# Substitutions in a minibinder against a DUF317 domain protein

The target is a DUF317 domain-containing protein from Acidithiobacillus.

Target sequence: MPSLDTRSRIMPGYTPDLFAGLDVPDVAAARVSENNPRCFAQDSCHWERHDLDGDTWWEIGIGRDAAGYHWTAGFRHNTGGRSGPVFILQNPAETFSEARHRAIVVLLRALSASYSDCDKGARDRLRKSVLAQG

Starting binder sequence: SKEKYYFYEWSLFPFDDEEELKEFIEEEKEELEELKKEAEKKGFKLEYEIDGDIIELTLSLLTPKKDDGKKIIKDQEELSKKLIKIVELYKNR

Predicted starting complex, target first:
Amino acid sequence: MPSLDTRSRIMPGYTPDLFAGLDVPDVAAARVSENNPRCFAQDSCHWERHDLDGDTWWEIGIGRDAAGYHWTAGFRHNTGGRSGPVFILQNPAETFSEARHRAIVVLLRALSASYSDCDKGARDRLRKSVLAQG
Amino acid sequence: SKEKYYFYEWSLFPFDDEEELKEFIEEEKEELEELKKEAEKKGFKLEYEIDGDIIELTLSLLTPKKDDGKKIIKDQEELSKKLIKIVELYKNR
Repeated sequence: MPSLDTRSRIMPGYTPDLFAGLDVPDVAAARVSENNPRCFAQDSCHWERHDLDGDTWWEIGIGRDAAGYHWTAGFRHNTGGRSGPVFILQNPAETFSEARHRAIVVLLRALSASYSDCDKGARDRLRKSVLAQG
Repeated sequence: SKEKYYFYEWSLFPFDDEEELKEFIEEEKEELEELKKEAEKKGFKLEYEIDGDIIELTLSLLTPKKDDGKKIIKDQEELSKKLIKIVELYKNR
């Protein structure tokens, strides 16, 4: 199994141990969307998708360009979900692992949010899955 | 009988810091207020959230109605395109 071999710049409050055991994929340059010049075309981004059961899943999308790694995150369960495009950031992450970390933070925040009528059990299972992979 | 609610959310992370978000809201206030009203007519909330260095724009709908006819998804797509366009115009100024 390939090890994480990058000496990426470490963000404040973030340790190298958060990257231990992660494979860093070779991410090809993303293509700007024909329909929205501020977003990358979805089919040109790198997607990490984790399916649990039924219609329950979470994902991270990462688009690479000369400036760095741009990101989004999403999830779904039987009574709800979240999605969005990979937007072209002014200050994207310097490394794939940093972009992935930001996406994980967003997922954990969203899965912890109180939606009084949302399925807490599904959100808890999603959060556990994200923590296990992140 | 149990009532079941469905949650449809679309998110965008277009800004790098809180100051950029505040400038965007002020500069595009009229367009954002018009989009917010259109979203509300369709049952959506347009919200802005700041969590440290993560700046999020969301379009969300909480409803007891399952989207069997894909109308909620179509409305979300229409609204999200308009929001992206407002952000694009701001970024190109």

All structures and binding outcomes described here are predicted by computation, and none has been measured.

## F7Y

Replacing F7, in the binder's first strand, with tyrosine leaves the ranking about the same. The backbone hydrogen bonds to target T79 and G81 persist, as does contact with Y115, while packing against G80 and G81 gives way to contact with C118. The added hydroxyl brings no evident benefit, and the starting design remains the template for further substitutions.

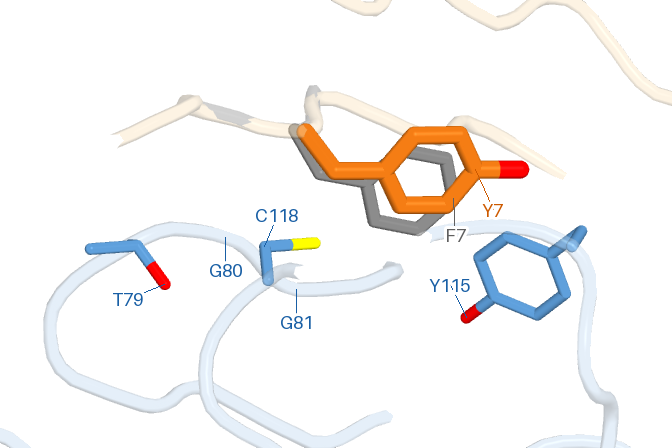
F7Y beside target T79, G80, G81, Y115 and C118, with the old side chain in gray, the new one in orange and target residues in blue. These views use one predicted model apiece and draw its polar contacts as dashes; the discussion ignores those that don't recur across predictions.

## W10F

With W10F, also in the first strand, the design ranks lower. The tryptophan lies over target G84 and P85, where a glycine and a proline ring offer a shallow surface suited to a broad, flat side chain. The phenylalanine variant cannot be placed reliably on the target, possibly because its smaller ring covers too little. W10 stays.

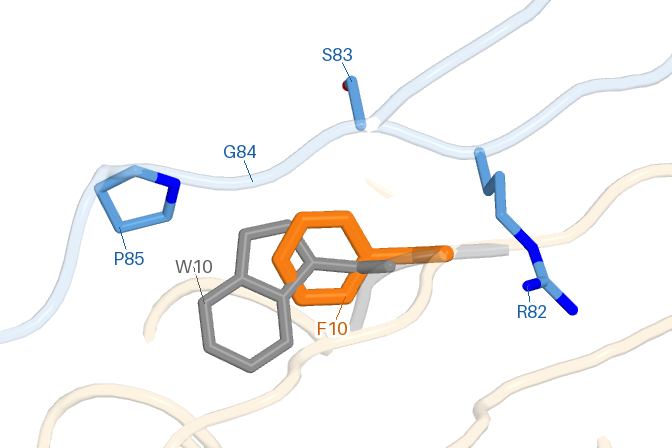
W10F with target R82, S83, G84 and P85.

## W10S

Serine at the same position is predicted to weaken binding greatly. Again the model finds no dependable arrangement of the complex. A short, polar side chain presumably cannot replace the nonpolar cover that tryptophan gives target G84 and P85, and the template is unchanged.

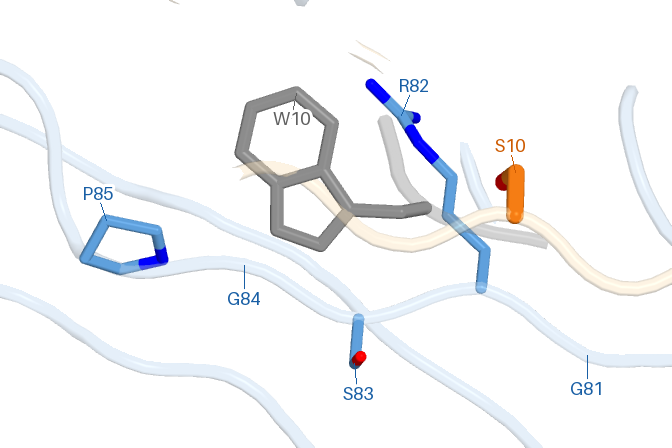
W10S with target residues G81 through P85.

## I54A

The modelled interface deteriorates when I54, in the binder's third strand, becomes alanine. Isoleucine rests against V105 and V106 on a target helix, whereas alanine only grazes V106. Binder D16 and E20 gain contacts with target Q90, but these apparently do not make up for the lost hydrophobic packing. I54 is retained.

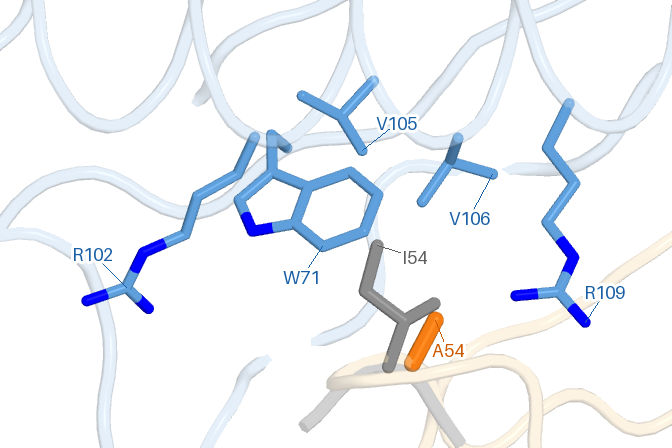
I54A with target W71, R102, V105, V106 and R109.

## F13Y

F13Y, in the loop after the binder's first strand, ranks higher. Both rings sit against target W71 and V106, so the contacts in this model do not explain the gain. Tyrosine preserves the aromatic packing while adding a group able to form hydrogen bonds. This design becomes the template.

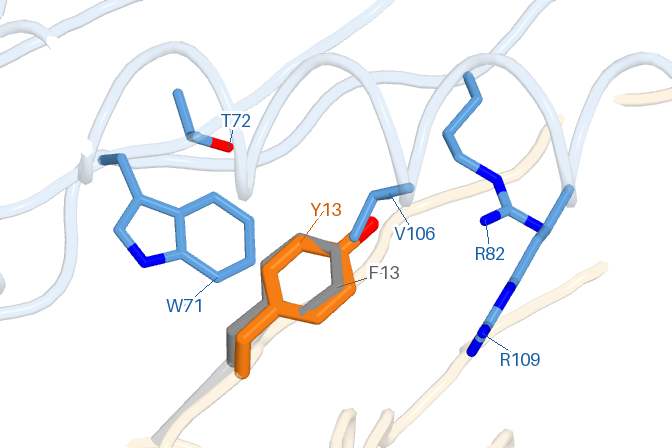
F13Y with target W71, T72, R82, V106 and R109.

## F7L

Predicted affinity is lower with leucine at binder position 7. In the current template, F7 lies among target F75, H77, G80, G81, Y115 and R123. Leucine keeps only the contact with Y115 and a backbone hydrogen bond to T79, and the binder shifts on the target.

Binder Y8, W10 and D16 find new contacts, but K4 leaves target T79, and E9 loses its packing against R82 and its backbone bond to S83. The phenyl ring may help hold the strand in position for pairing. F7 is kept.

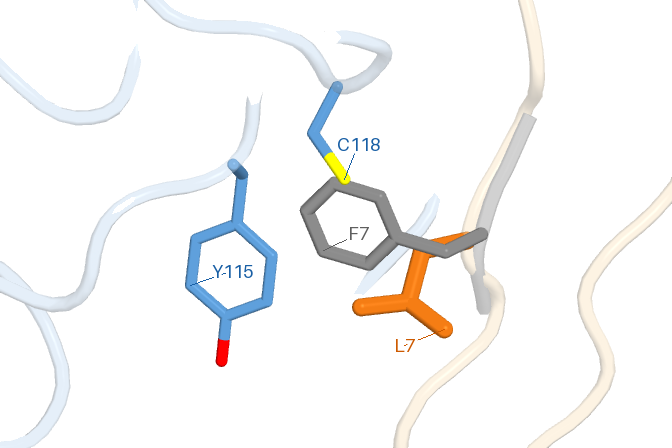
F7L with target Y115 and C118, the old binder superimposed on the new pose.

## E88M

Exchanging E88 for methionine in the binder's second helix is predicted to destabilize the complex. Glutamate lies against target R38, and methionine touches both R38 and P37, so the added contact is no advantage. A negative charge near the arginine may be useful, even though the template shows no salt bridge there. The substitution is dropped.

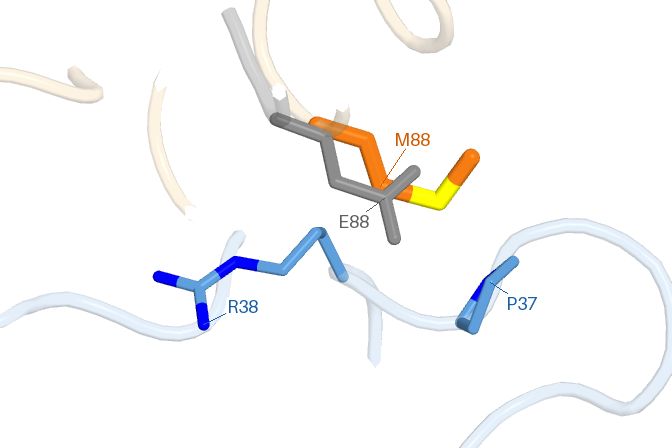
E88M with target P37 and R38.

## L12I

L12I, in the binder's first strand, makes little difference to the ranking. Leucine and isoleucine both meet target P85 and F87. They have the same volume and similar hydrophobicity, and this patch seems indifferent to where the chain branches. The template keeps leucine.

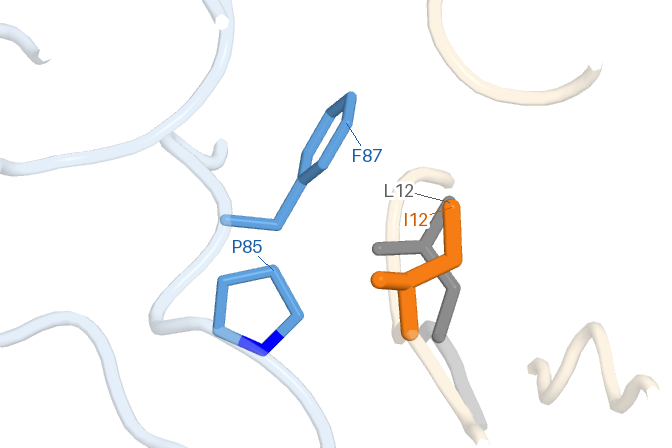
L12I with target P85 and F87.

## I84F

The design carrying I84F, in the second helix, ranks far lower. Isoleucine makes only light contact with target N36, R38, C39, P85 and F87. Phenylalanine settles against F87, but binder S11 loses its backbone hydrogen bonding to target S83, and L12 comes away from P85. A new hydrogen bond from binder D16 to the target N91 backbone does not compensate. The bulkier ring plausibly wedges the neighboring strand away from the target, and I84 stays.

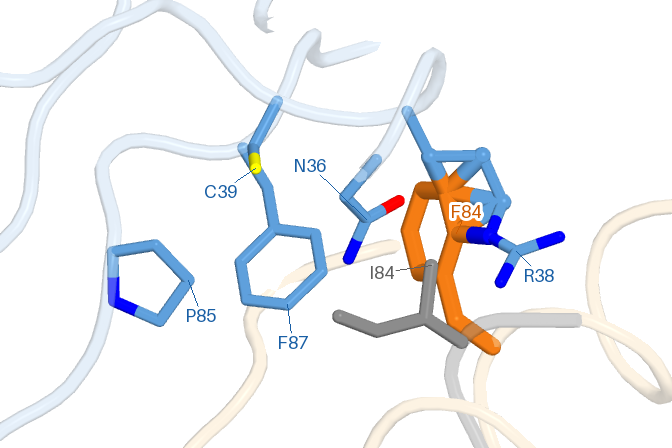
I84F with target N36, R38, C39, P85 and F87.

## K91Q

The modelled interface improves with K91Q, near the end of the second helix. Lysine only brushes target R38 and Q90, and it brings a positive charge close to the arginine. Glutamine forms hydrogen bonds with both residues and also lies against Q90. The likely benefit is that a neutral amide, able to donate and accept hydrogen bonds, replaces a source of repulsion. Q91 joins Y13 in the template.

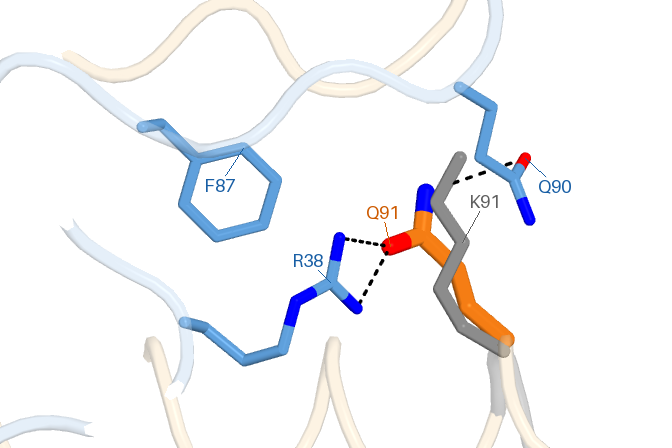
K91Q with target R38, F87 and Q90.

## F7Y again

On the template containing Y13 and Q91, F7Y ranks lower. The backbone bonds to target T79 and G81 and the contact with Y115 all survive, while binder S11 stops packing against target R82. Nothing in the contacts at position 7 accounts for the decline. A substitution that was neutral in one background need not be so in another, and F7 remains.

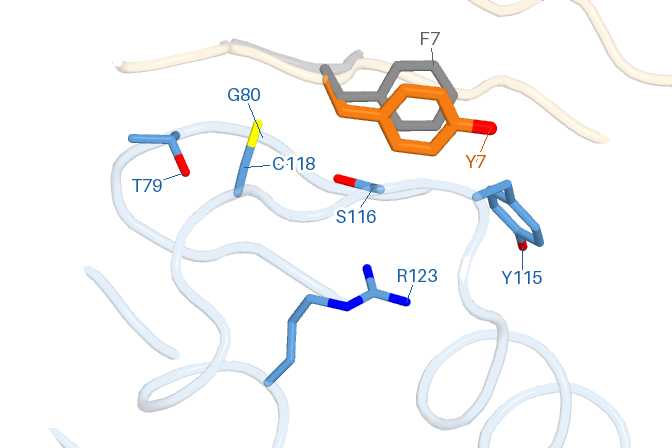
F7Y with target T79, G80, Y115, S116, C118 and R123.

## L12F

Phenylalanine at binder position 12 is predicted to strengthen binding. It has the same partners as leucine, target P85 and F87, and further along the strand binder Y8 gains contact with target G80. Since isoleucine changed little here, the gain probably reflects the larger, flat surface that an aromatic ring presents to proline and phenylalanine. F12 is carried forward.

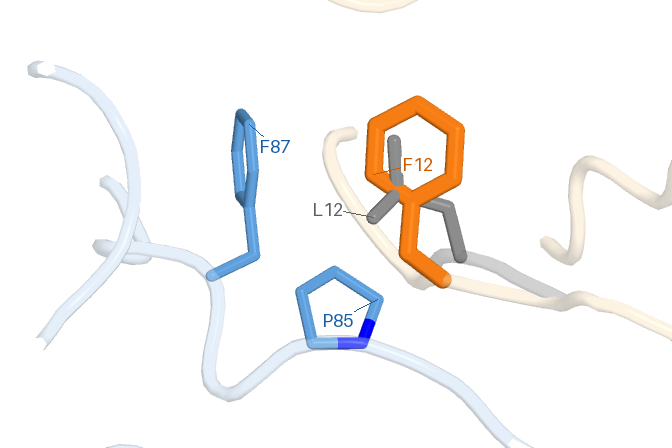
L12F with target P85 and F87.

## D53E

Lengthening D53 to glutamate, in the loop before the binder's third strand, leaves predicted affinity essentially unchanged. The aspartate formed a salt bridge with target R102 in the starting model but has no consistent partner in the present template. Glutamate keeps the charge and just reaches target R7, apparently too marginally to matter. D53 is retained.

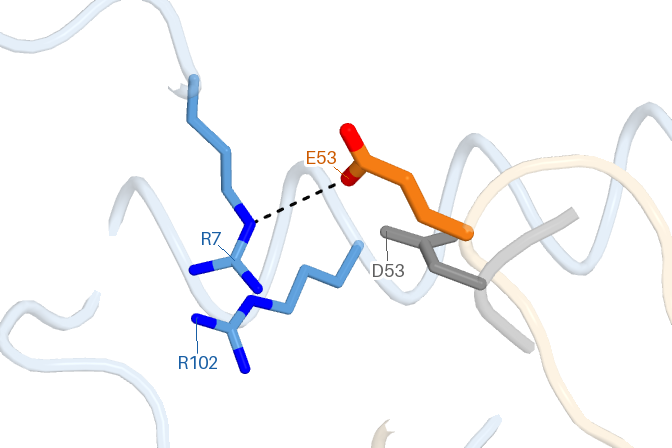
D53E with target R7 and R102.

## W10F again

In the template that now includes F12, W10F makes the modelled interface deteriorate sharply. This time phenylalanine can be placed, and it contacts target G84 and P85 as tryptophan does. Elsewhere, binder F7 gains contact with target G80 and I84 with C39, while Y8 leaves G80 and Q91 loses its hydrogen bond to target Q90. Touching the same residues is evidently insufficient, and the full breadth of the indole ring seems to matter. W10 stays.

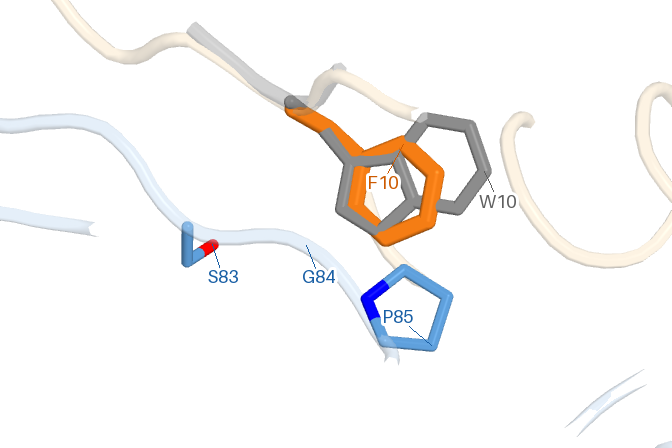
W10F with target S83, G84 and P85.

## E9W

E9W, in the middle of the first strand, is predicted to destabilize the complex severely. The glutamate pairs through its backbone with target G81 and S83, while its side chain lies along R82 and forms a salt bridge with it. The tryptophan variant has no trustworthy binding geometry. Loss of the charge, crowding by the large ring, or both could be responsible. The template keeps E9.

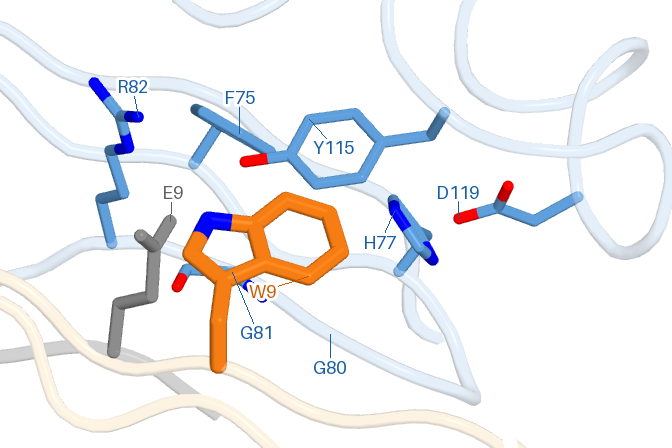
E9W with target F75, H77, G80, G81, R82, Y115 and D119.

## K2R

With arginine in place of K2, at the binder's amino terminus, the design ranks about level with the template. Neither side chain makes lasting contact with the target, as befits a neutral outcome from swapping one positive residue for another. The substitution is not adopted.

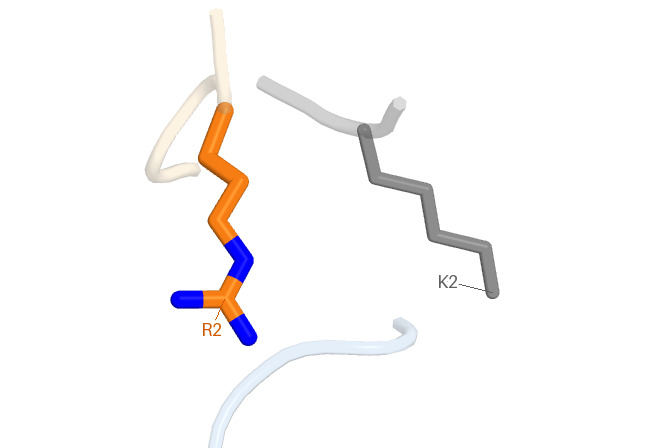
K2R with the old binder superimposed on the new pose and no target residue near enough to be drawn.

## P14V

Predicted affinity is much lower for P14V, in the loop following the first strand. Proline rests against target F87, whereas the valine variant leaves the binder's placement uncertain. Valine is also nonpolar but lacks the ring that restricts the backbone, so proline may serve to shape the loop as well as to make contact. P14 is kept.

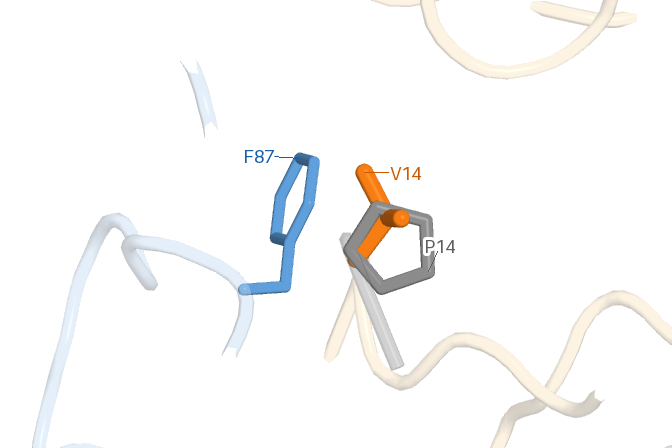
P14V with target F87, the variant superimposed on the earlier design's pose.

## W10A

Cutting W10 back to alanine makes the design rank far lower. A methyl group can offer little of the indole's contact with target G84 and P85, and no reliable bound arrangement emerges. Together with serine and phenylalanine, this suggests that the site needs a large ring surface, beyond mere hydrophobicity. The template is unchanged.

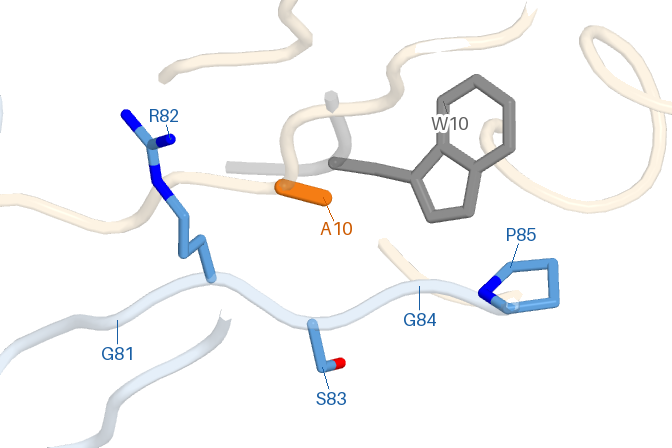
W10A with target residues G81 through P85.

## Y13F

Returning binder Y13 to phenylalanine is predicted to weaken binding. In the current template, tyrosine lies against target W71 and V106 and forms a hydrogen bond with R82. Phenylalanine preserves the packing but cannot make that bond, and binder S11 also loses contact with R82. The reversal isolates the hydroxyl and offers a plausible reason for the earlier gain, although the bond was not evident then. Y13 stays.

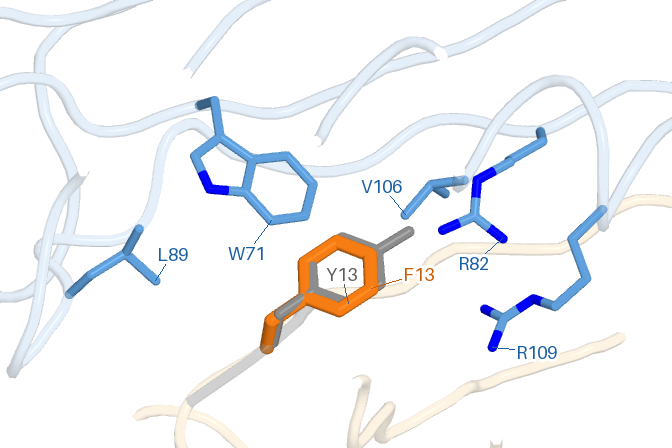
Y13F with target W71, R82, L89, V106 and R109.

## The final design

The best design combines L12F, F13Y and K91Q. It ranks far higher than the starting binder, and its interface is predicted with confidence.

Final binder sequence: SKEKYYFYEWSFYPFDDEEELKEFIEEEKEELEELKKEAEKKGFKLEYEIDGDIIELTLSLLTPKKDDGKKIIKDQEELSKKLIKIVELYQNR

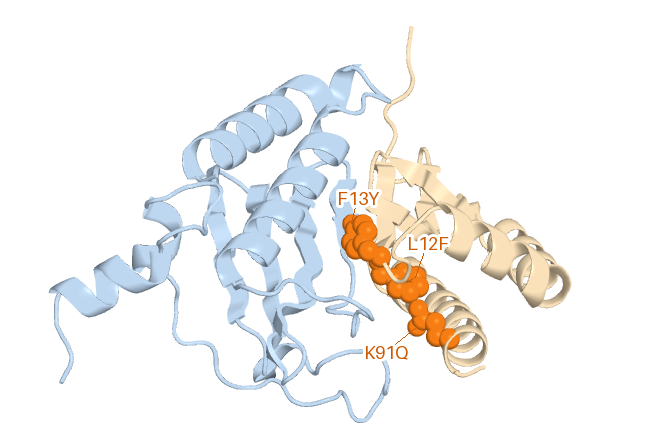
The final complex, with the target in pale blue, the binder in pale orange and the side chains that differ from the start as orange spheres.

## What the target asks of a binder

The predictions favor a binder strand that pairs with the target backbone at T79, G81 and S83, through binder positions 7, 9 and 11. Along it, they favor rings matched to each site: phenylalanine at 7 against target Y115, tryptophan at 10 over G84 and P85, and phenylalanine at 12 against P85 and F87. In the adjoining loop, tyrosine at 13 meets W71 and V106, and proline at 14 meets F87. Binder I54 supplies the aliphatic bulk suited to target V105 and V106.

Around this nonpolar surface, the target's arginines are best met by acidic or neutral polar groups. Target R82 forms salt bridges with binder E9 and E56 and a hydrogen bond with Y13. Target R109 pairs with binder D51, although neither D51 nor E56 was varied. Near target R38, the models prefer glutamate at 88 and glutamine at 91.

The changes to avoid, by these predictions, are smaller side chains at 10 or 54, leucine or tyrosine at 7, and loss of the hydroxyl at 13 or the proline at 14. Also disfavored are replacing the acids at 9 and 88 with hydrophobic residues, placing lysine beside target R38, and enlarging I84 to phenylalanine. Conservative exchanges at binder positions 2 and 53, which have little contact with the target, offer no predicted gain.